Mutations in an antibody Fv against a ribonuclease P protein

The site on the ribonuclease P protein component from the Microgenomates group posed a mixed chemical problem. Hydrophobic strand residues lay among polar amides, lysines and an arginine, so a binder had to cover nonpolar surface while accommodating positive charge. All structures and binding effects here were computed, and only experiments could confirm them.

Target: MILSSSYRLKTSKRIEEVKANGSFIQNPNFGVCIVKRGDNDNSKFAFVVSTKISKGAVHRNRINRSLHEGVRRSMYKVPKGYDFVFLAKRVLDKKSTEEIIRDVESFFAGLKL

Starting Fv: VH: QVQLQESGPGLVKPSETLSLTCTVSGFSVDDYQLHWVRQAPGKGLEWLGVILDGGSTAYNTPFTSRLTISVDTSKNQFSLKLSSVTAADTAVYYCARTEEEDDAHWGQGTLVTVSS VL: EIVLTQSPDFQSVTPKEKVTITCRASQSVGKNLHWYQQKPDQSPKLLIKHASTLVSGIPSRFSGSGSGTDFTLTINSLEAEDAATYYCQQTYRLIWTFGQGTKLEIK

Backbone model:
Amino acid sequence: MILSSSYRLKTSKRIEEVKANGSFIQNPNFGVCIVKRGDNDNSKFAFVVSTKISKGAVHRNRINRSLHEGVRRSMYKVPKGYDFVFLAKRVLDKKSTEEIIRDVESFFAGLKL
Amino acid sequence: QVQLQESGPGLVKPSETLSLTCTVSGFSVDDYQLHWVRQAPGKGLEWLGVILDGGSTAYNTPFTSRLTISVDTSKNQFSLKLSSVTAADTAVYYCARTEEEDDAHWGQGTLVTVSS
Amino acid sequence: EIVLTQSPDFQSVTPKEKVTITCRASQSVGKNLHWYQQKPDQSPKLLIKHASTLVSGIPSRFSGSGSGTDFTLTINSLEAEDAATYYCQQTYRLIWTFGQGTKLEIK
Repeated sequence: MILSSSYRLKTSKRIEEVKANGSFIQNPNFGVCIVKRGDNDNSKFAFVVSTKISKGAVHRNRINRSLHEGVRRSMYKVPKGYDFVFLAKRVLDKKSTEEIIRDVESFFAGLKL
Repeated sequence: QVQLQESGPGLVKPSETLSLTCTVSGFSVDDYQLHWVRQAPGKGLEWLGVILDGGSTAYNTPFTSRLTISVDTSKNQFSLKLSSVTAADTAVYYCARTEEEDDAHWGQGTLVTVSS
Repeated sequence: EIVLTQSPDFQSVTPKEKVTITCRASQSVGKNLHWYQQKPDQSPKLLIKHASTLVSGIPSRFSGSGSGTDFTLTINSLEAEDAATYYCQQTYRLIWTFGQGTKLEIK
């Protein structure tokens, strides 16, 4: 299940801005760039799953949906007013949906903003 | 044993494209974060950009329009292309790899001179 | 951009003495601050990672401290081979920055 549009970063320009200016946190599964916007609107997310991770679109779509679901389950822990860009790593191609969801949940459980 | 070695032309004409290759051994270019850093003669270190595990790139702001970093998995190499060079791009260019632990491994560096 | 400012730019020191180099970040980088040593015509060599963690193989006379915006590299009994330029580096952002460098010479 993908996030509703109110929770998504919608332009390549904004995604590149978050990559350039955000704090960067990483683990073996993905990197995350994070910018505080300074408003009280919903936090917003983007997920970069390139063809370098998997040539198969079905696999990339599964990874993308799994990241979305992990964020959706973690939303109650996420403060408002942040932009997040997830940069998927190659290992996710070898992981199940449930493993990826757990990796995202673990990320937010350890996150201090 | 982890090794990185830069190669490419030592002299590039103004307005042309500087192209460098980093050949690596002891690891796969696909499994690490791969950086380019340069150092103008007598000056400090200047980070240029990175290509991450998974293919995402980020470039230092002054270089976003001129710089491309790419990976060639079949040759176990990654590369830098910097377009429209001037004398200000004369520097020693280093490739480096890192991962989550921030342990960096650097190449030897290669001098590139931009001159008519 | 996170600017890293080192102090001093240059220091001439006597062997066996204690040397302190500082790095100030323009905004907090937490502990994502690292120290490099560079000798002439050599690539940079990582000494300290995450502000205070000594890299394997680096002599114990090197130490690092700090968090947030203020960081210190200490050499607790300078050896002749420690003459080099030292750089701090932040990895708090995906885009790295380095300090301007501190050159140590032996008197």

Numbering is sequential along each chain. Binder residues are marked VH or VL, and unmarked residues belong to the target. Each trial was built on the best design so far, called the reference, and compared with it.

Trial 1. VL T91R changed a CDR-L3 residue with no steady target contact. With this mutation, binding would probably be improved, and the variant became the reference. The arginine made no steady contact either, leaving the gain unexplained.

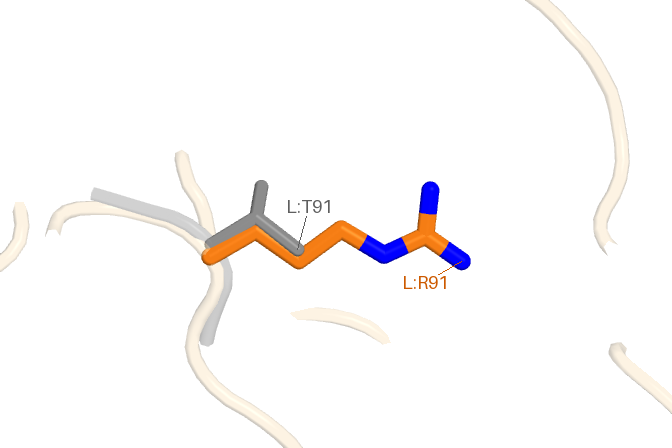
VL T91R, with the old side chain gray and the new one orange; target residues, blue in close-ups, were too distant to draw. The close-ups each come from a single predicted structure, whose polar contacts are dashed; the text goes by what most predictions agree on, which may be fewer bonds.

Trial 2. VH G55D, T57S and D103I accompanied VL Y92R. VH G55 grazed S50 and K52, the VH T57 backbone hydrogen-bonded to K19, and VH D103 had no steady partner. VL Y92 lay against S23 and paired backbones with F24. Relative to the reference, the predicted interaction was far weaker. Both backbone bonds survived, VH D55 met K52, and VL R92 hydrogen-bonded to S23, so the contacts did not explain the loss.

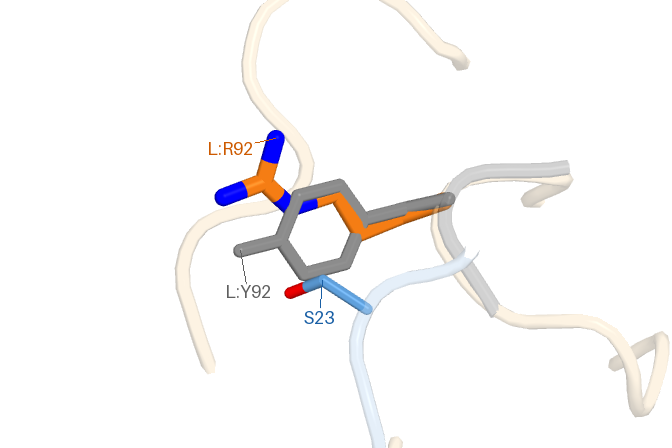
VL Y92R beside target S23.

Trial 3. VH L52I and S56R altered CDR-H2 residues resting on L87, while VL R93N replaced an arginine that lay against N21 and hydrogen-bonded to its backbone. Under these mutations, computed affinity fell sharply. The pose changed: VH I52 had no steady contact, VH R56 bonded to the K19 and G22 backbones, and the VL N93 backbone bonded to Q26. These bonds apparently compensated poorly for the original fit.

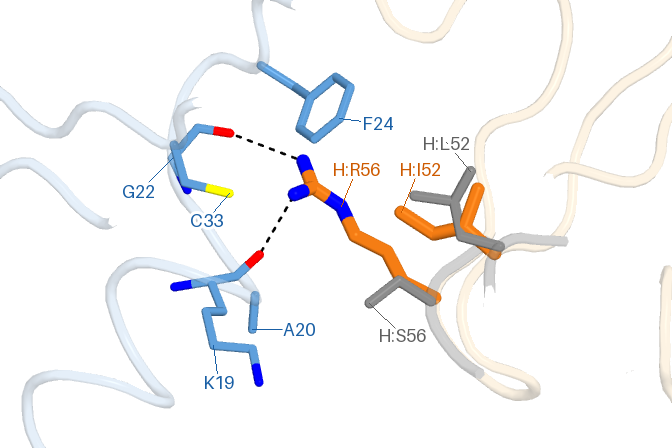
VH S56R and L52I near target K19, G22 and F24, with the old binder laid onto the new pose.

Trial 4. VH D30N replaced the salt-bridge partner of R90, VL Y92W changed the ring against S23, and VL L94M altered the leucine against F24 and C33. Predicted binding trailed that of the reference. VL W92 preserved its contacts and VL M94 added K19 and L87, but VH N30 met R90 without a salt bridge. Losing that charge pair may have outweighed the added packing.

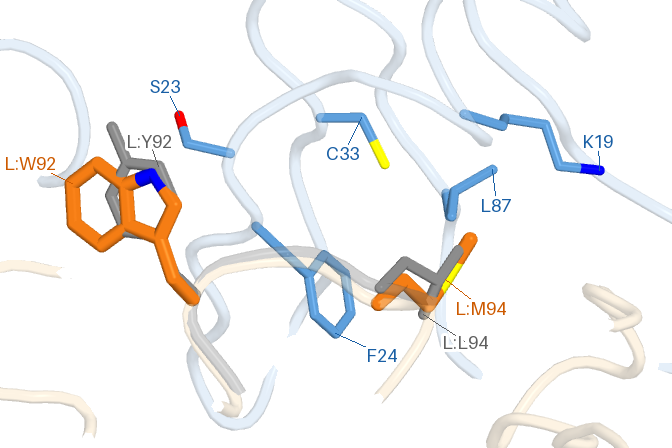
VL L94M and Y92W with target K19, S23, F24, C33 and L87.

Trial 5. VH D30N, Q33L and G55S joined VL L94Y. The old residues respectively bridged to R90, hydrogen-bonded to Q26, grazed S50 and K52, and covered F24 and C33. With these changes, binding would probably be severely compromised. No reliable pose emerged, so the cause remained open.

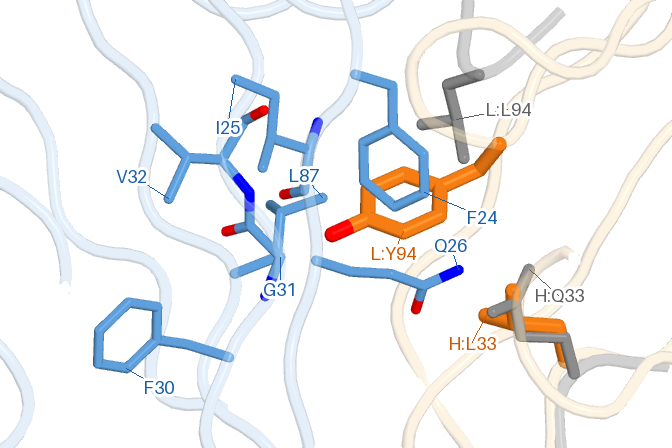
VL L94Y and VH Q33L, laid onto the reference pose near target F24, Q26 and L87.

Trial 6. VH E101Y replaced a CDR-H3 glutamate without a steady target partner. Relative to the reference, it made the modelled interaction weaker. The tyrosine also lacked a partner, so direct contacts offered no explanation.

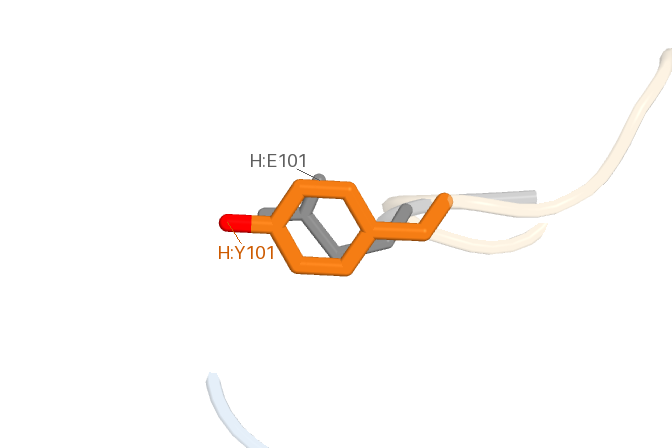
VH E101Y, with no target residue near enough to draw.

Trial 7. VH E100L and E101Y came with VL Y92K and W96Q. VH E100 had rested on Q26 and N27, and VL Y92 had engaged S23 and F24; the other two lacked steady contacts. Under this combination, predicted affinity went up, and all four were carried forward. VH L100 covered Q26, N27 and P28, while VL K92 kept only the F24 backbone bond. VH Y101 and VL Q96 found no steady partners. Leucine plausibly suited the nonpolar proline ring, but its contribution was not isolated.

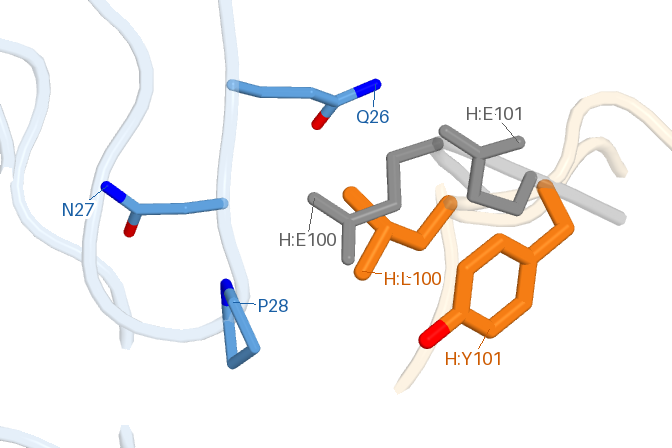
VH E100L and E101Y with target Q26, N27 and P28.

Trial 8. VH D53R replaced an aspartate that touched K89 and R90 and hydrogen-bonded to the R90 backbone. VL R93Y changed the partner of N21, and VL L94I that of F24 and C33. Predicted binding fell far behind that of the reference, with no dependable pose. Repulsion between the new arginine and the basic target pair was one possible cause.

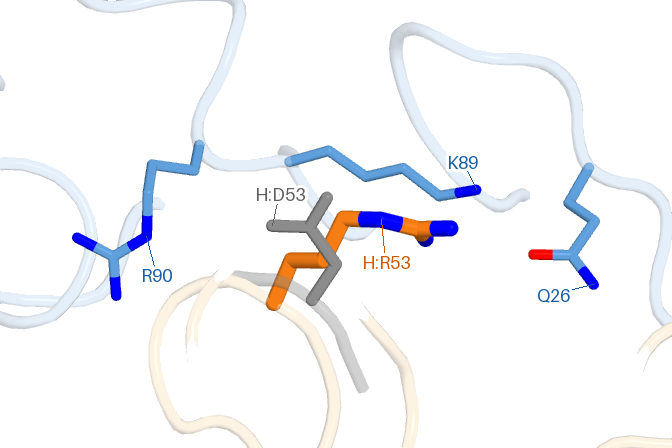
VH D53R, laid onto the reference pose near target Q26, K89 and R90.

Trial 9. VL R91N replaced the arginine from trial 1, which still had no steady target contact. With this mutation, binding would probably be about unchanged, and the reference stayed. Asparagine likewise found no partner, suggesting that positive charge was unnecessary here.

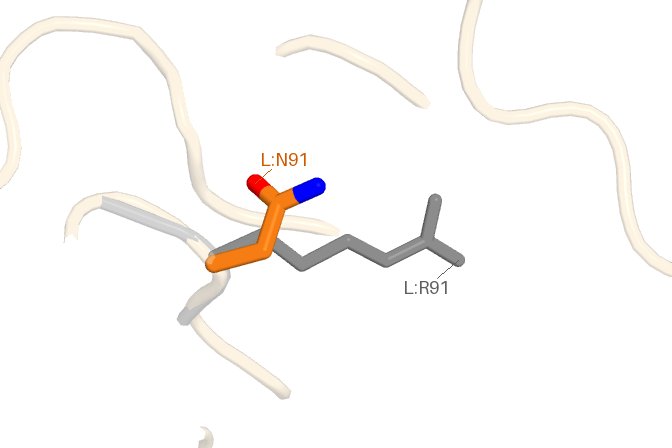
VL R91N, with no target residue near enough to draw.

Trial 10. VH G54P changed a CDR-H2 glycine that skimmed S50, K52, I53 and A88 through R90. Relative to the reference, it made the predicted interaction weaker. Proline pressed against K52, I53 and R90 and bonded to R90 through its backbone. However, VH S56 lost L87, VH T57 lost K19, and VL L94 lost C33. The rigid ring probably gained local packing by unseating other contacts.

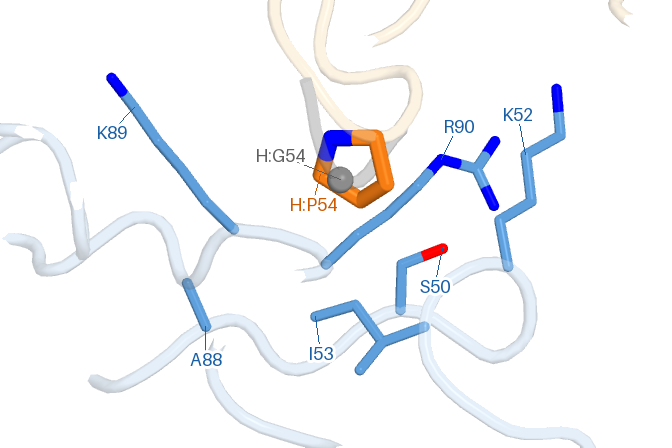
VH G54P among target S50, K52, I53 and R90.

Trial 11. VH Q33S, G54D, G55W and S56M changed the hydrogen-bond partner of Q26, both glycines near S50 and K52, and the serine against L87. Under these mutations, computed affinity dropped steeply. The variant could not be placed confidently; crowding in CDR-H2 was a possible reason.

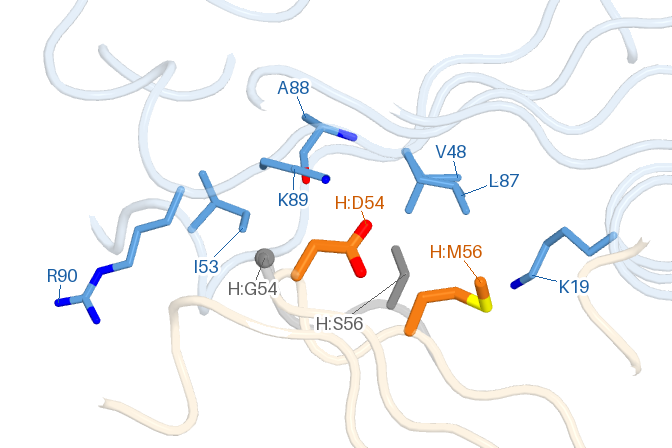
VH G54D and S56M with target K19, I53, L87 and R90.

Trial 12. VH G55E accompanied VL K92R and L94P. The glycine had brushed S50 and K52, the lysine had paired backbones with F24, and the leucine had covered F24 and C33. Modelled binding trailed that of the reference by a wide margin, and the pose was uncertain. Proline may have distorted CDR-L3, although it was never tested alone.

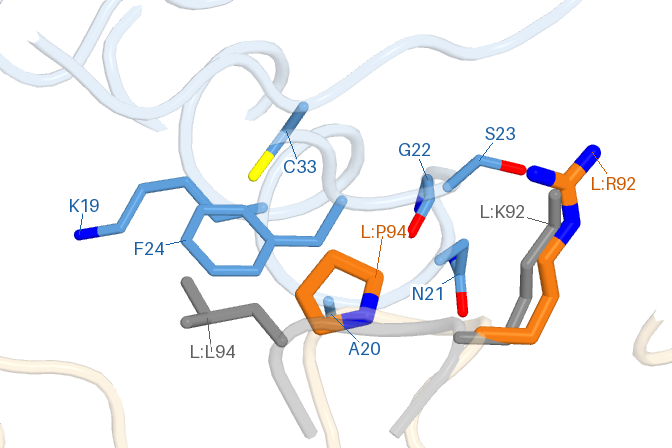
VL L94P and K92R, laid onto the reference pose near target S23, F24 and C33.

Trial 13. VH Q33D and D103I were combined with VL R91N. Only VH Q33 had a steady contact, its hydrogen bond to Q26. With these mutations, binding would probably be improved, and the variant became the reference. VH D33 merely grazed Q26, and the other two still lacked partners. Elsewhere, VH L100 lost its contacts, VH Y101 took over Q26 and N27, and framework VH V71 reached K52. This rearrangement may have supplied the gain. Trial 9 argued against VL R91N alone being responsible.

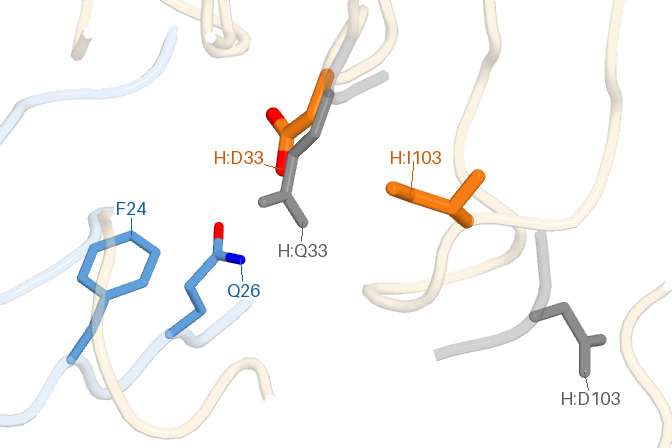
VH Q33D and D103I with target F24 and Q26.

Trial 14. VH G55W put a large ring where glycine had brushed S50 and K52. Relative to the reference, the predicted interaction was neither stronger nor weaker, and the mutation was not kept. Tryptophan lay against S50, K52, I53 and R90, but VH V71 lost K52, and the R90 salt bridge passed from VH D30 to VH D31. Gains and losses apparently cancelled.

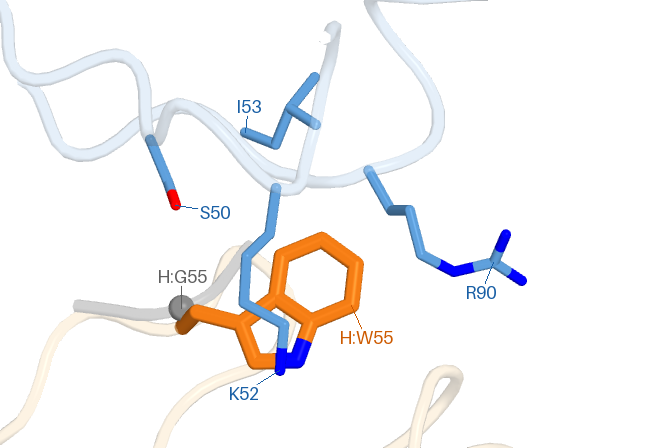
VH G55W with target S50, K52, I53 and R90.

Trial 15. VH D53G removed the aspartate that rested on K89 and hydrogen-bonded to the R90 backbone. Under this mutation, expected affinity went down. Glycine only skimmed R90, although VH L52 regained L87. The carboxylate had probably supplied both a useful hydrogen bond and a charge suited to this basic patch.

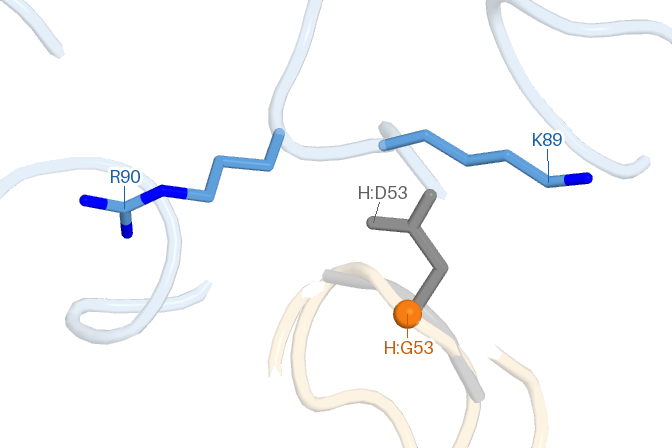
VH D53G beside target K89 and R90.

Trial 16. VH L52S and S56M changed residues against F24 and L87, respectively, while VL K92S and R93N changed those bonded to the F24 and N21 backbones. Predicted binding lagged far behind that of the reference. VH M56 and VL S92 preserved their contacts, and the VH G54 backbone gained a bond to S50. However, VH S52 lost F24, and VL N93 only brushed N21 through F24. Those two losses were plausible causes, echoing trial 3.

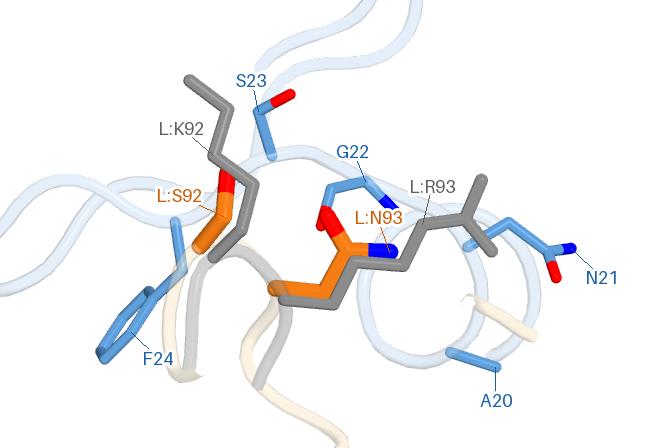
VL R93N and K92S along target A20 through F24.

Trial 17. VH G54K, S56R and A58Y joined VL R93L. VH G54 had skimmed the surface around K52 and R90, VH S56 had touched L87, VH A58 had no steady partner, and VL R93 had held N21. With these changes, binding would probably be badly compromised. No trustworthy pose resulted. Added positive charge near a basic surface, or loss of the N21 bond, could have contributed.

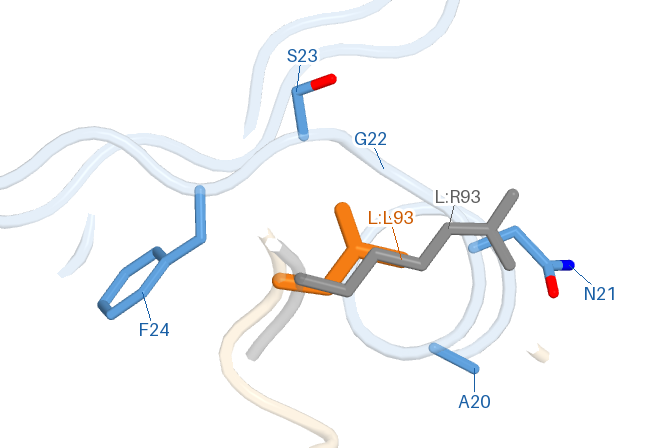
VL R93L, laid onto the reference pose along target A20 through F24.

The best design came from trial 13 and ranked far above the start in predicted binding. It carried VH Q33D, E100L, E101Y and D103I with VL T91N, Y92K and W96Q, and its interface was modelled with confidence.

Final Fv: VH: QVQLQESGPGLVKPSETLSLTCTVSGFSVDDYDLHWVRQAPGKGLEWLGVILDGGSTAYNTPFTSRLTISVDTSKNQFSLKLSSVTAADTAVYYCARTELYDIAHWGQGTLVTVSS VL: EIVLTQSPDFQSVTPKEKVTITCRASQSVGKNLHWYQQKPDQSPKLLIKHASTLVSGIPSRFSGSGSGTDFTLTINSLEAEDAATYYCQQNKRLIQTFGQGTKLEIK

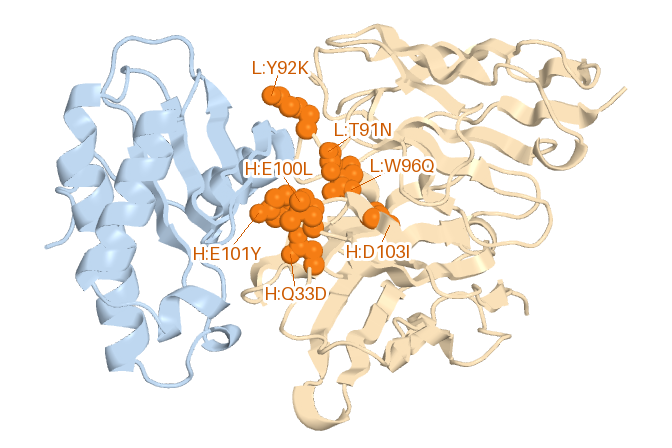
The final complex, with the target pale blue, the binder pale orange and side chains differing from the start as orange spheres.

The predictions favored acidic residues facing K89 and R90: aspartate at VH 53, supported by a single mutation, and more tentatively at VH 30. The best design covered the F24, C33 and L87 surface with leucines at VH 52 and VL 94 and serine at VH 56. It also placed VH Y101 on Q26 and N27, VL R93 on N21, VL I95 on A20 and VH V71 on K52, although that tyrosine was unfavorable when introduced alone. VH 57 and VL 92 contributed backbone bonds that survived side-chain changes.

The predictions discouraged proline at VH 54 and removal of the VH 53 side chain, and gave no reward for tryptophan at VH 55. Every combination replacing VH L52, VH S56, VL R93 or VL L94 also ranked lower, making these prudent residues to keep, though none was tested alone.